Client: What is the target, and where does the binder sit?

Consultant: It is an LppP/LprE family lipoprotein from Dietzia sp. oral taxon 368, and the site consists almost entirely of loops. Every structure and outcome here is a prediction, with no experiment behind it.

Client: Here is the target: MRAGPPQRRANPIVHCMIADAVATLAPFPSLPEVKWSTDPIEDNVSSDSELSAALVTLEGATISSPIHVLLFHRGKFLGTATDQAIPGVQLLDNASTSTEVAIAFKELGTPHAGQPTWTGTATFRWLDSRVYRSGELPYGITSSFPRRGDGK

And the starting design, an 83-residue minibinder: SKEEKIEELYELYEKVKDLVSKLDEEAKKKLEKDSFLYFILKGMGKFLEAIEEYKEKNPEYYDEYVDDLIKDFKVVEKFLLKQ

Folding the sequences together gives this model.
């Protein structure tokens, strides 16, 4: 008997990777009673990728709920792309590769329905056994992943 | 009704604007450091303007959208009332 067909929502290996990563997340400060969902909004997690991501949000999410971008190296959780989760983040799957994760940020207060106003993009690259970021982070949000050249 | 929920949203919006106008600098900094609260606060007007667009272009999500706004606006109000 074979297991059912693989799919990201039903792939037990990927789900476990994401769930384990979610278990390490601190509660979101203004919503400390709300749990992080283990069902990603979207992901491209793969044990074969040098870098891949899962976007996770709070249980009972709204259009404004904060999102963490979980980064993985060959299935190993590396940490969150930004120090604080932020609303309005989208994975740019077409701009992401097996070594790069690209994400886009919506302008503050832009609703999902209608014409999105994008504030910018950030890219995370696996290079020389480390993750480097490029592009801009919104809202003064910081990241533990350095820009190339920031901290040799 | 939906009309009652929309009235509640506009009342929450006006109340939040009033509360924000009374914040001291410490409370303003706390608000600005929370991406969720700040995103909602900065977007409240645009979210309300988009209600008719949801009704017209995405009617299957209209009820959820209105309910989500009430939930989010109340979170901001609750934070502000503690300040």
């Amino acid at each position: 008997m074979r297991a059912g067909p693989p799919q990201r929502r039903a792939n037990p290996i990927v789900h476990c990777m994401i769930a384990d990563a979610v278990a390490t997340l601190a509660p979101f400060p203004s919503l400390p009673e709300v749990k992080w969902s283990t069902d990603p909004i979207e992901d491209n997690v793969s044990s074969d990728s040098e870098l891949s991501a899962a976007l996770v949000t709070l249980e009972g999410a709204t259009i404004s709920s904060p999102i963490h971008v979980l980064l993985f190296h060959r299935g190993k959780f590396l940490g969150t792309a930004t120090d604080q989760a932020i609303p309005g983040v989208q994975l740019l799957d077409n701009a992401s590769t097996s070594t790069e994760v690209a994400i886009a940020f919506k302008e503050l207060g832009t609703p999902h329905a209608g014409q999105p106003t994008w504030t910018g993009t950030a890219t995370f690259r696996w290079l020389d056994s480390r993750v480097y970021r490029s592009g801009e982070l919104p809202y003064g949000i910081t990241s533990s992943f350095p820009r190339r050249g920031d901290g040799k | 009704s939906k009309e009652e929920k929309i009235e509640e949203l506009y009342e929450l919006y006006e109340k939040v604007k009033d509360l924000v106008s009374k914040l001291d600098e410490e409370a303003k900094k706390k608000l600005e450091k929370d991406s969720f609260l700040y995103f909602i606060l900065k977007g409240m007007g645009k979210f309300l303007e988009a209600i008719e667009e949801y009704k017209e272009k995405n009617p299957e999500y209209y009820d959820e959208y209105v309910d989500d706004l009430i939930k989010d606006f109340k979170v901001v109000e609750k934070f502000l009332l503690k300040q």

What is the effect on binding of mutating the binder's Gly43 to Gln and Asp72 to Phe?

Consultant: Strongly negative, as predicted. Asp72, on helix 4, hydrogen-bonds to the target's Thr62 and Ser64, while Gly43, on helix 3, grazes its Gly109. The variant cannot be placed reliably. Phenylalanine cannot make those bonds, but either mutation could be responsible.

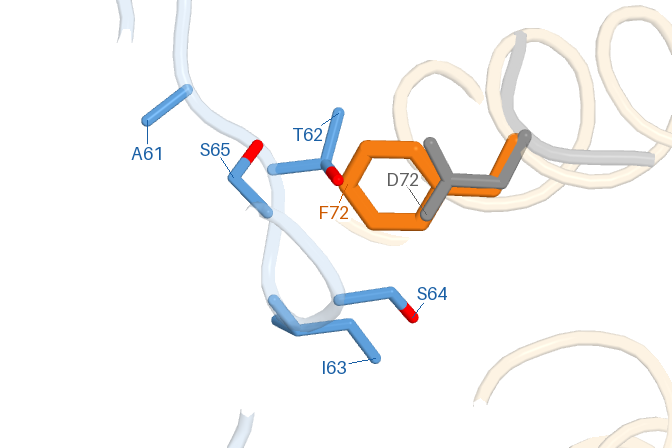
Asp72 to Phe laid onto the earlier pose, with the old side chain gray, the new one orange and target residues, including Thr62 and Ser64, blue. The close-ups each come from a single predicted structure, whose polar contacts are dashed; the text goes by what most predictions agree on, which may be fewer bonds.

Client: Would Tyr54 to His count as affinity-maturing?

Consultant: No, predicted affinity stays flat. This helix 3 position trades packing against the target's Ala113 for contact with its Pro111 and a hydrogen bond to its His112 backbone. Other contacts shift, including a new salt bridge from binder Lys46 to target Glu107. Gains and losses apparently cancel, so Tyr54 stays.

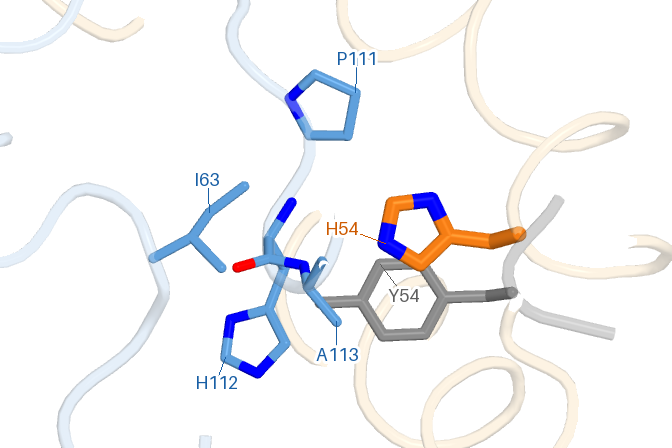
Tyr54 to His beside target Pro111, His112 and Ala113.

Client: Judge Tyr13 to Lys with Glu64 to Lys: does binding drop?

Consultant: No, predicted binding climbs, making this the best design so far. Neither original residue touches the target steadily, but Lys64, on helix 4, hydrogen-bonds to the backbone of target Ala61. The binder's Lys46 and Asn58 also gain packing. Lys13, on helix 1, makes no lasting contact, so Lys64 seems the likelier contributor, though neither is tested alone.

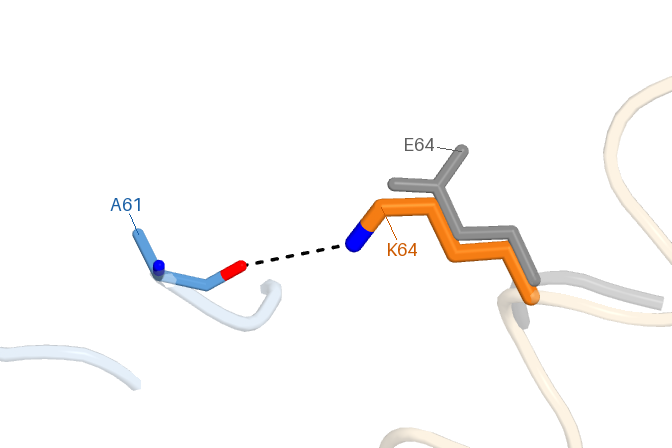
Glu64 to Lys beside target Ala61.

Client: Would swapping the best design so far for its Tyr38 to Phe variant improve our hit?

Consultant: No, it is predicted to be a lateral change, and is not kept. Tyr38, on helix 3, only brushes target Leu108, and phenylalanine has no steady contact, so the hydroxyl seems to add little.

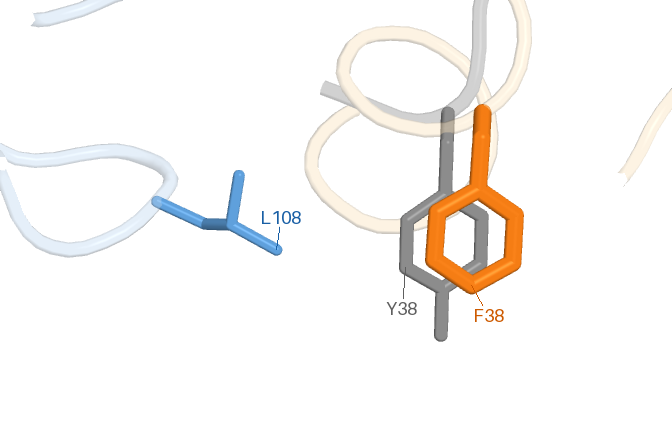
Tyr38 to Phe near target Leu108.

Client: What does Phe36 to Gln do to binding, in brief?

Consultant: The predicted effect is strongly negative. Phe36, early in helix 3, nestles among the target's Phe28, Leu31, Ser64, Ser65 and Pro66. Glutamine gains a hydrogen bond to Ser64 but loses Leu31 and Ser65. A polar amide is probably a poor substitute against this largely hydrophobic patch.

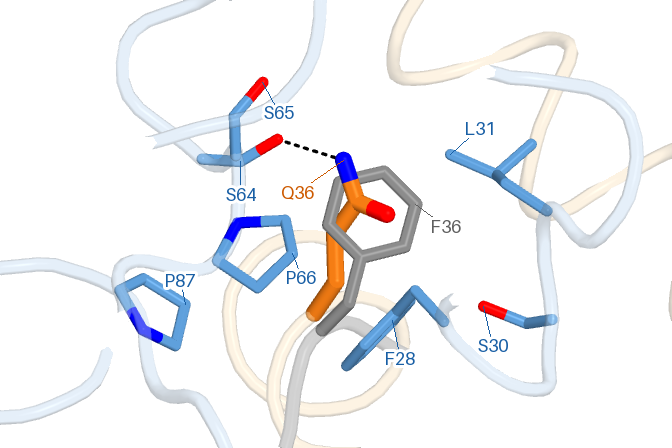
Phe36 to Gln among target Phe28, Leu31, Ser64 and Pro66.

Client: Does Phe36 to Ala mature affinity?

Consultant: No, it severely erodes predicted affinity, and no convincing bound arrangement emerges. A methyl group is presumably too small to span the target's Phe28, Leu31 and Pro66 as the ring does.

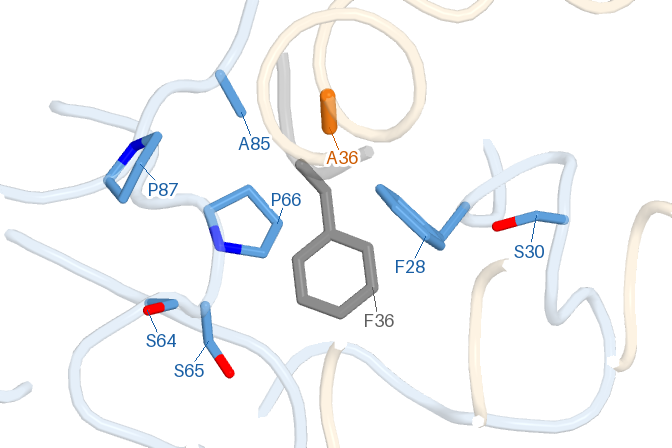
Phe36 to Ala near target Phe28, Ser64 and Pro66.

Client: Take Asp34 to Gln with Phe39 to Ala: does binding fall?

Consultant: Yes, predicted binding falls steeply. Asp34, in the loop before helix 3, rests against target Phe28 and hydrogen-bonds to both the side chain and backbone of target Ser30. Phe39, on helix 3, lies against the target's Ser64, Pro87 and Leu108. The variant has no dependable pose, and the two effects cannot be separated here.

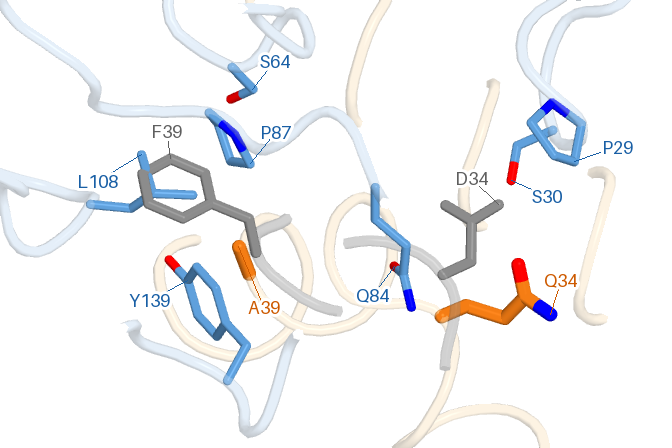
Asp34 to Gln and Phe39 to Ala, with target Ser30, Pro87 and Leu108.

Client: Would Phe36 to Lys improve on the best design so far?

Consultant: No, it is a predicted setback. Lysine keeps the ring's contacts except target Ser65, and hydrogen-bonds to target Thr62 and Ser64. Its long carbon chain may partly replace the ring, which would explain a milder loss than with glutamine, but charge probably suits this patch poorly.

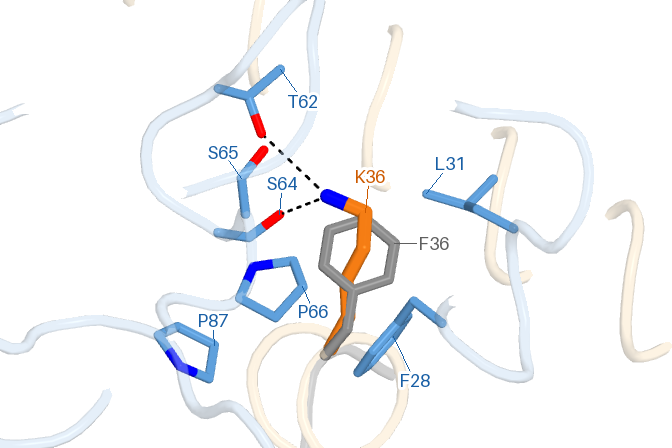
Phe36 to Lys among target Phe28, Leu31, Thr62 and Ser64.

Client: What is the effect of Phe36 to Leu?

Consultant: Neutral, by prediction. Leucine loses target Ser65 but still meets Phe28, Leu31, Ser64 and Pro66. That suggests hydrophobic bulk matters more than aromaticity here. Phe36 is retained.

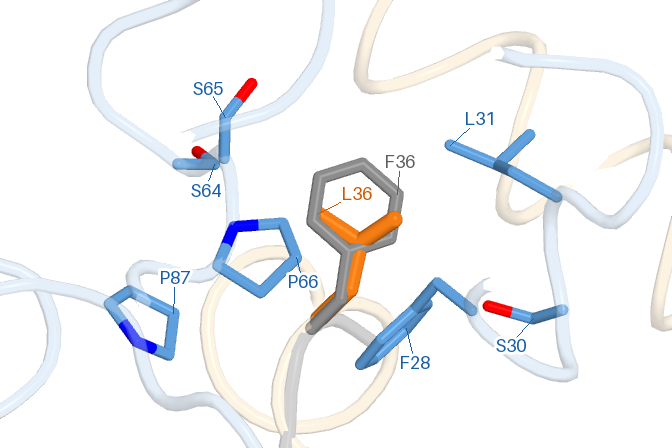
Phe36 to Leu among target Phe28, Leu31 and Pro66.

Client: Is Asp34 to Val an affinity-maturing mutation?

Consultant: No, computed affinity erodes sharply, and the binder's placement becomes uncertain. Valine's side chain cannot reproduce aspartate's hydrogen bonds to target Ser30, a plausible cause.

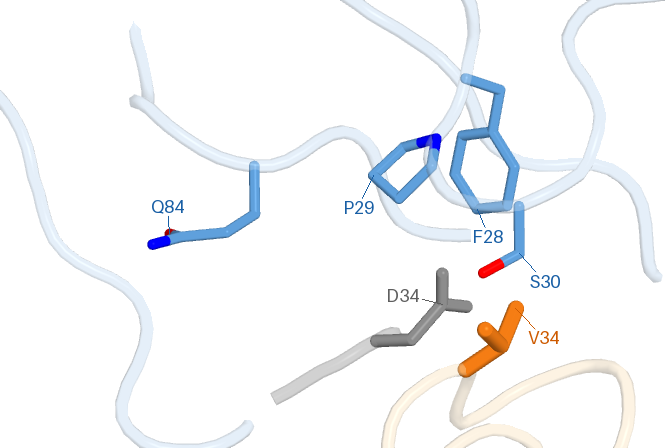
Asp34 to Val beside target Phe28 and Ser30.

Client: Judge Leu80 to Tyr: does binding drop?

Consultant: Yes, modelled binding drops a long way. Leu80, on helix 4, has no steady contact with the target, and the variant has no trustworthy pose, so contacts do not explain this. The larger ring might disturb the binder's own fold.

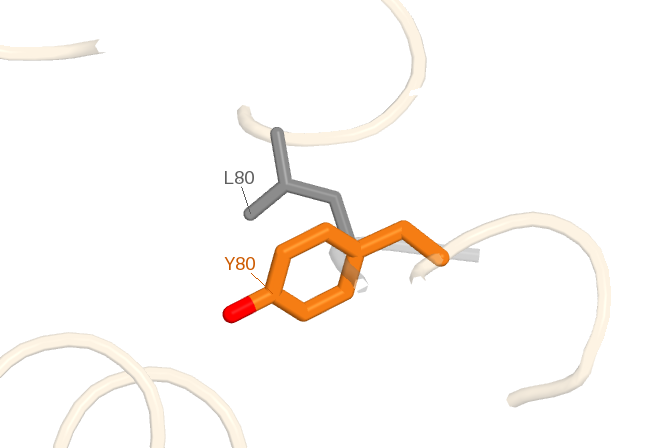
Leu80 to Tyr, with no target residue close enough to draw.

Client: Would switching to the Asp34 to Glu variant improve our hit?

Consultant: No, it is a large predicted setback, with no reliable docking. Glutamate keeps the charge but is one carbon longer, which suggests that the hydrogen bonds to target Ser30 depend on precise reach.

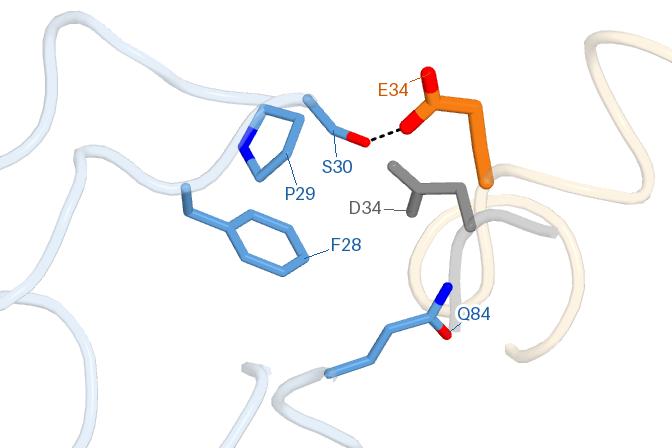
Asp34 to Glu near target Pro29 and Ser30.

Client: How does Lys46 to Thr affect binding?

Consultant: The computed effect is neutral. On helix 3, lysine leans on target Gly109, whereas threonine touches target Thr110 and hydrogen-bonds to its backbone. The binder's Phe47 and Asn58 lose some packing, perhaps offsetting that bond. Lys46 remains.

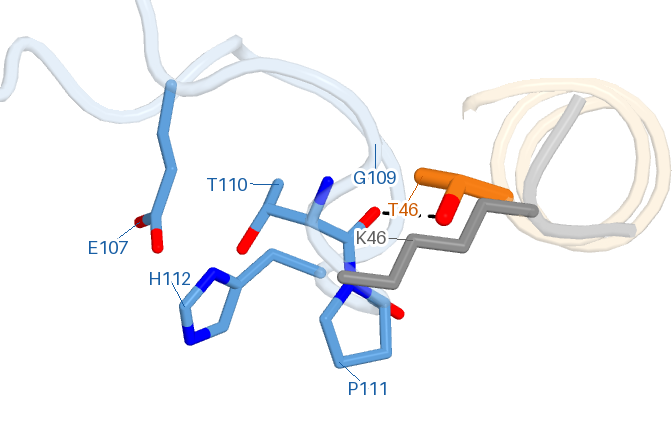
Lys46 to Thr beside target Gly109 and Thr110.

Client: Would you call Phe39 to Leu affinity-maturing?

Consultant: No, it erodes predicted affinity. Leucine keeps the target's Pro87 and Leu108 but no longer reaches its Ser64, and new contacts elsewhere do not compensate. The ring's full span may be needed to bridge these loops.

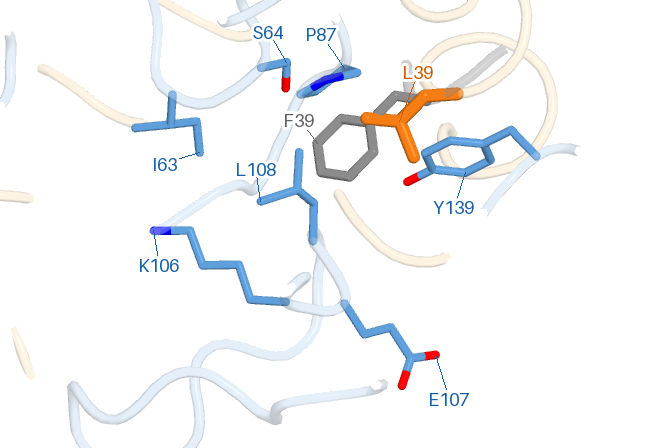
Phe39 to Leu among target Ser64, Pro87 and Leu108.

Client: Consider Ile40 to Val: does binding weaken?

Consultant: No, predicted binding climbs, and this becomes the best design so far. On helix 3, isoleucine presses against target Ser64, while valine only skims it. Removing a carbon may relieve crowding, though the contacts alone do not explain the gain.

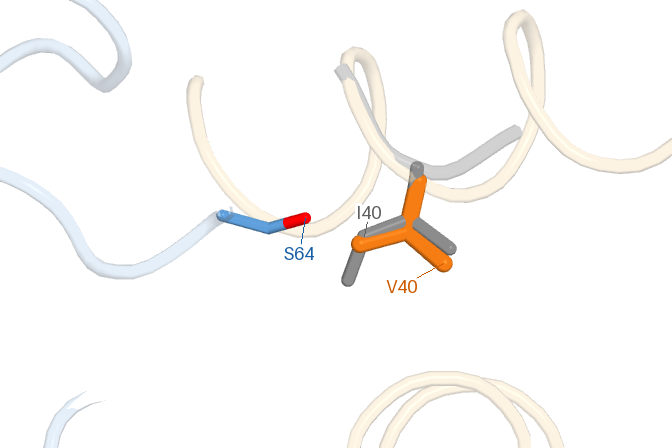
Ile40 to Val beside target Ser64.

Client: Would adding Gly43 to Asn improve that design?

Consultant: Yes, it is a predicted improvement, and is carried forward. Glycine's faint contact with target Gly109 gives way to a faint one with target Leu108. Binder Phe47 gains packing against target Ile63, while binder Asp72 loses its bond to target Ser64, so the benefit may be indirect. Position 43 evidently has room for a side chain, which hints, without proof, that Asp72 to Phe is the trouble in the earlier pair.

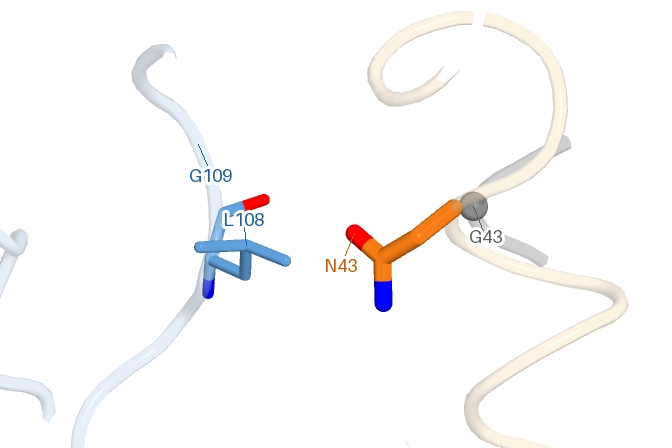
Gly43 to Asn near target Leu108 and Gly109.

Client: What is the effect of Phe36 to Met?

Consultant: Negative, in the prediction. Methionine meets the target's Phe28, Leu31, Ser64 and Pro66, just as phenylalanine now does, and small shifts elsewhere offer no clear explanation. Its flexibility may make it a looser fit than phenylalanine or leucine.

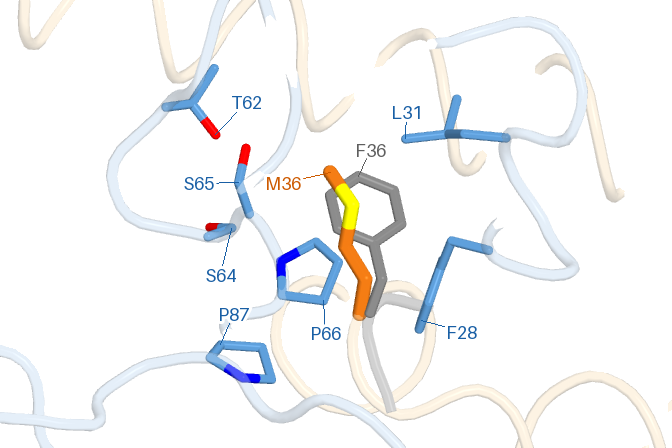
Phe36 to Met among target Phe28, Leu31, Ser64 and Pro66.

Client: Does Asp34 to Ala count as affinity maturation?

Consultant: No, expected affinity erodes badly, with no well-defined complex. Alanine removes the group that bonds to target Ser30. Together with valine and glutamate, it suggests that both aspartate's chemistry and its length matter.

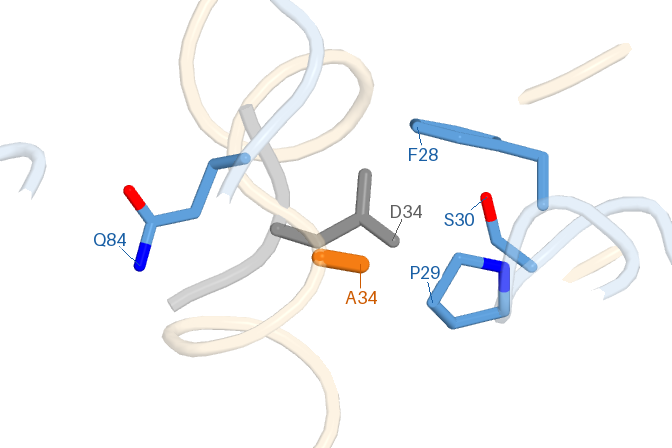
Asp34 to Ala beside target Phe28 and Ser30.

Client: Which design is best overall?

Consultant: The one combining Tyr13 to Lys, Glu64 to Lys, Ile40 to Val and Gly43 to Asn. It is predicted to bind far better than the start, with a confidently modelled interface.

Its sequence is: SKEEKIEELYELKEKVKDLVSKLDEEAKKKLEKDSFLYFVLKNMGKFLEAIEEYKEKNPEYYDKYVDDLIKDFKVVEKFLLKQ

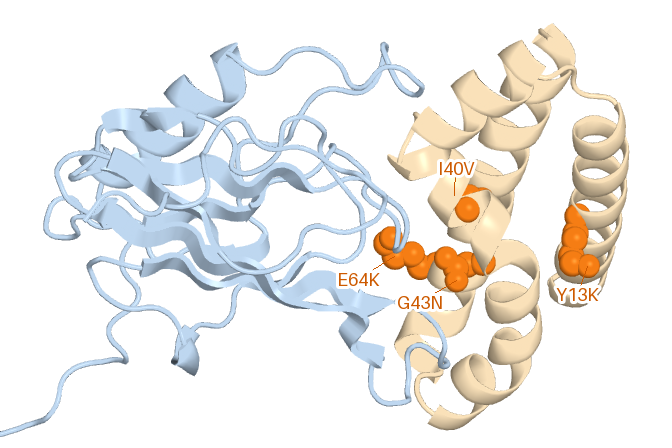
The final complex, with the target pale blue, the binder pale orange and side chains that differ from the start as orange spheres.

Client: What does this target want from a binder?

Consultant: The predictions favor an interface built on the binder's Asp34, Phe36 and Phe39. That means a short carboxylate at 34 facing target Ser30, phenylalanine or leucine at 36 against the target's Phe28, Leu31 and Pro66, and a ring at 39 spanning its Ser64 and Pro87. The binder's Lys33 and Ser35 also hydrogen-bond to target Gln84, though neither is varied.

Along helix 4, the favored design has polar side chains, Lys64, Lys71 and Asp72, bonding to the target loop from Gly60 to Thr62. On helix 3, the predictions prefer the smaller valine at 40 and asparagine at 43, while 38, 46 and 54 tolerate the mutations tried.

They disfavor replacing Asp34, even with glutamate, putting a small, polar, charged or flexible residue at 36, shrinking Phe39, and placing tyrosine at 80 or, less certainly, phenylalanine at 72.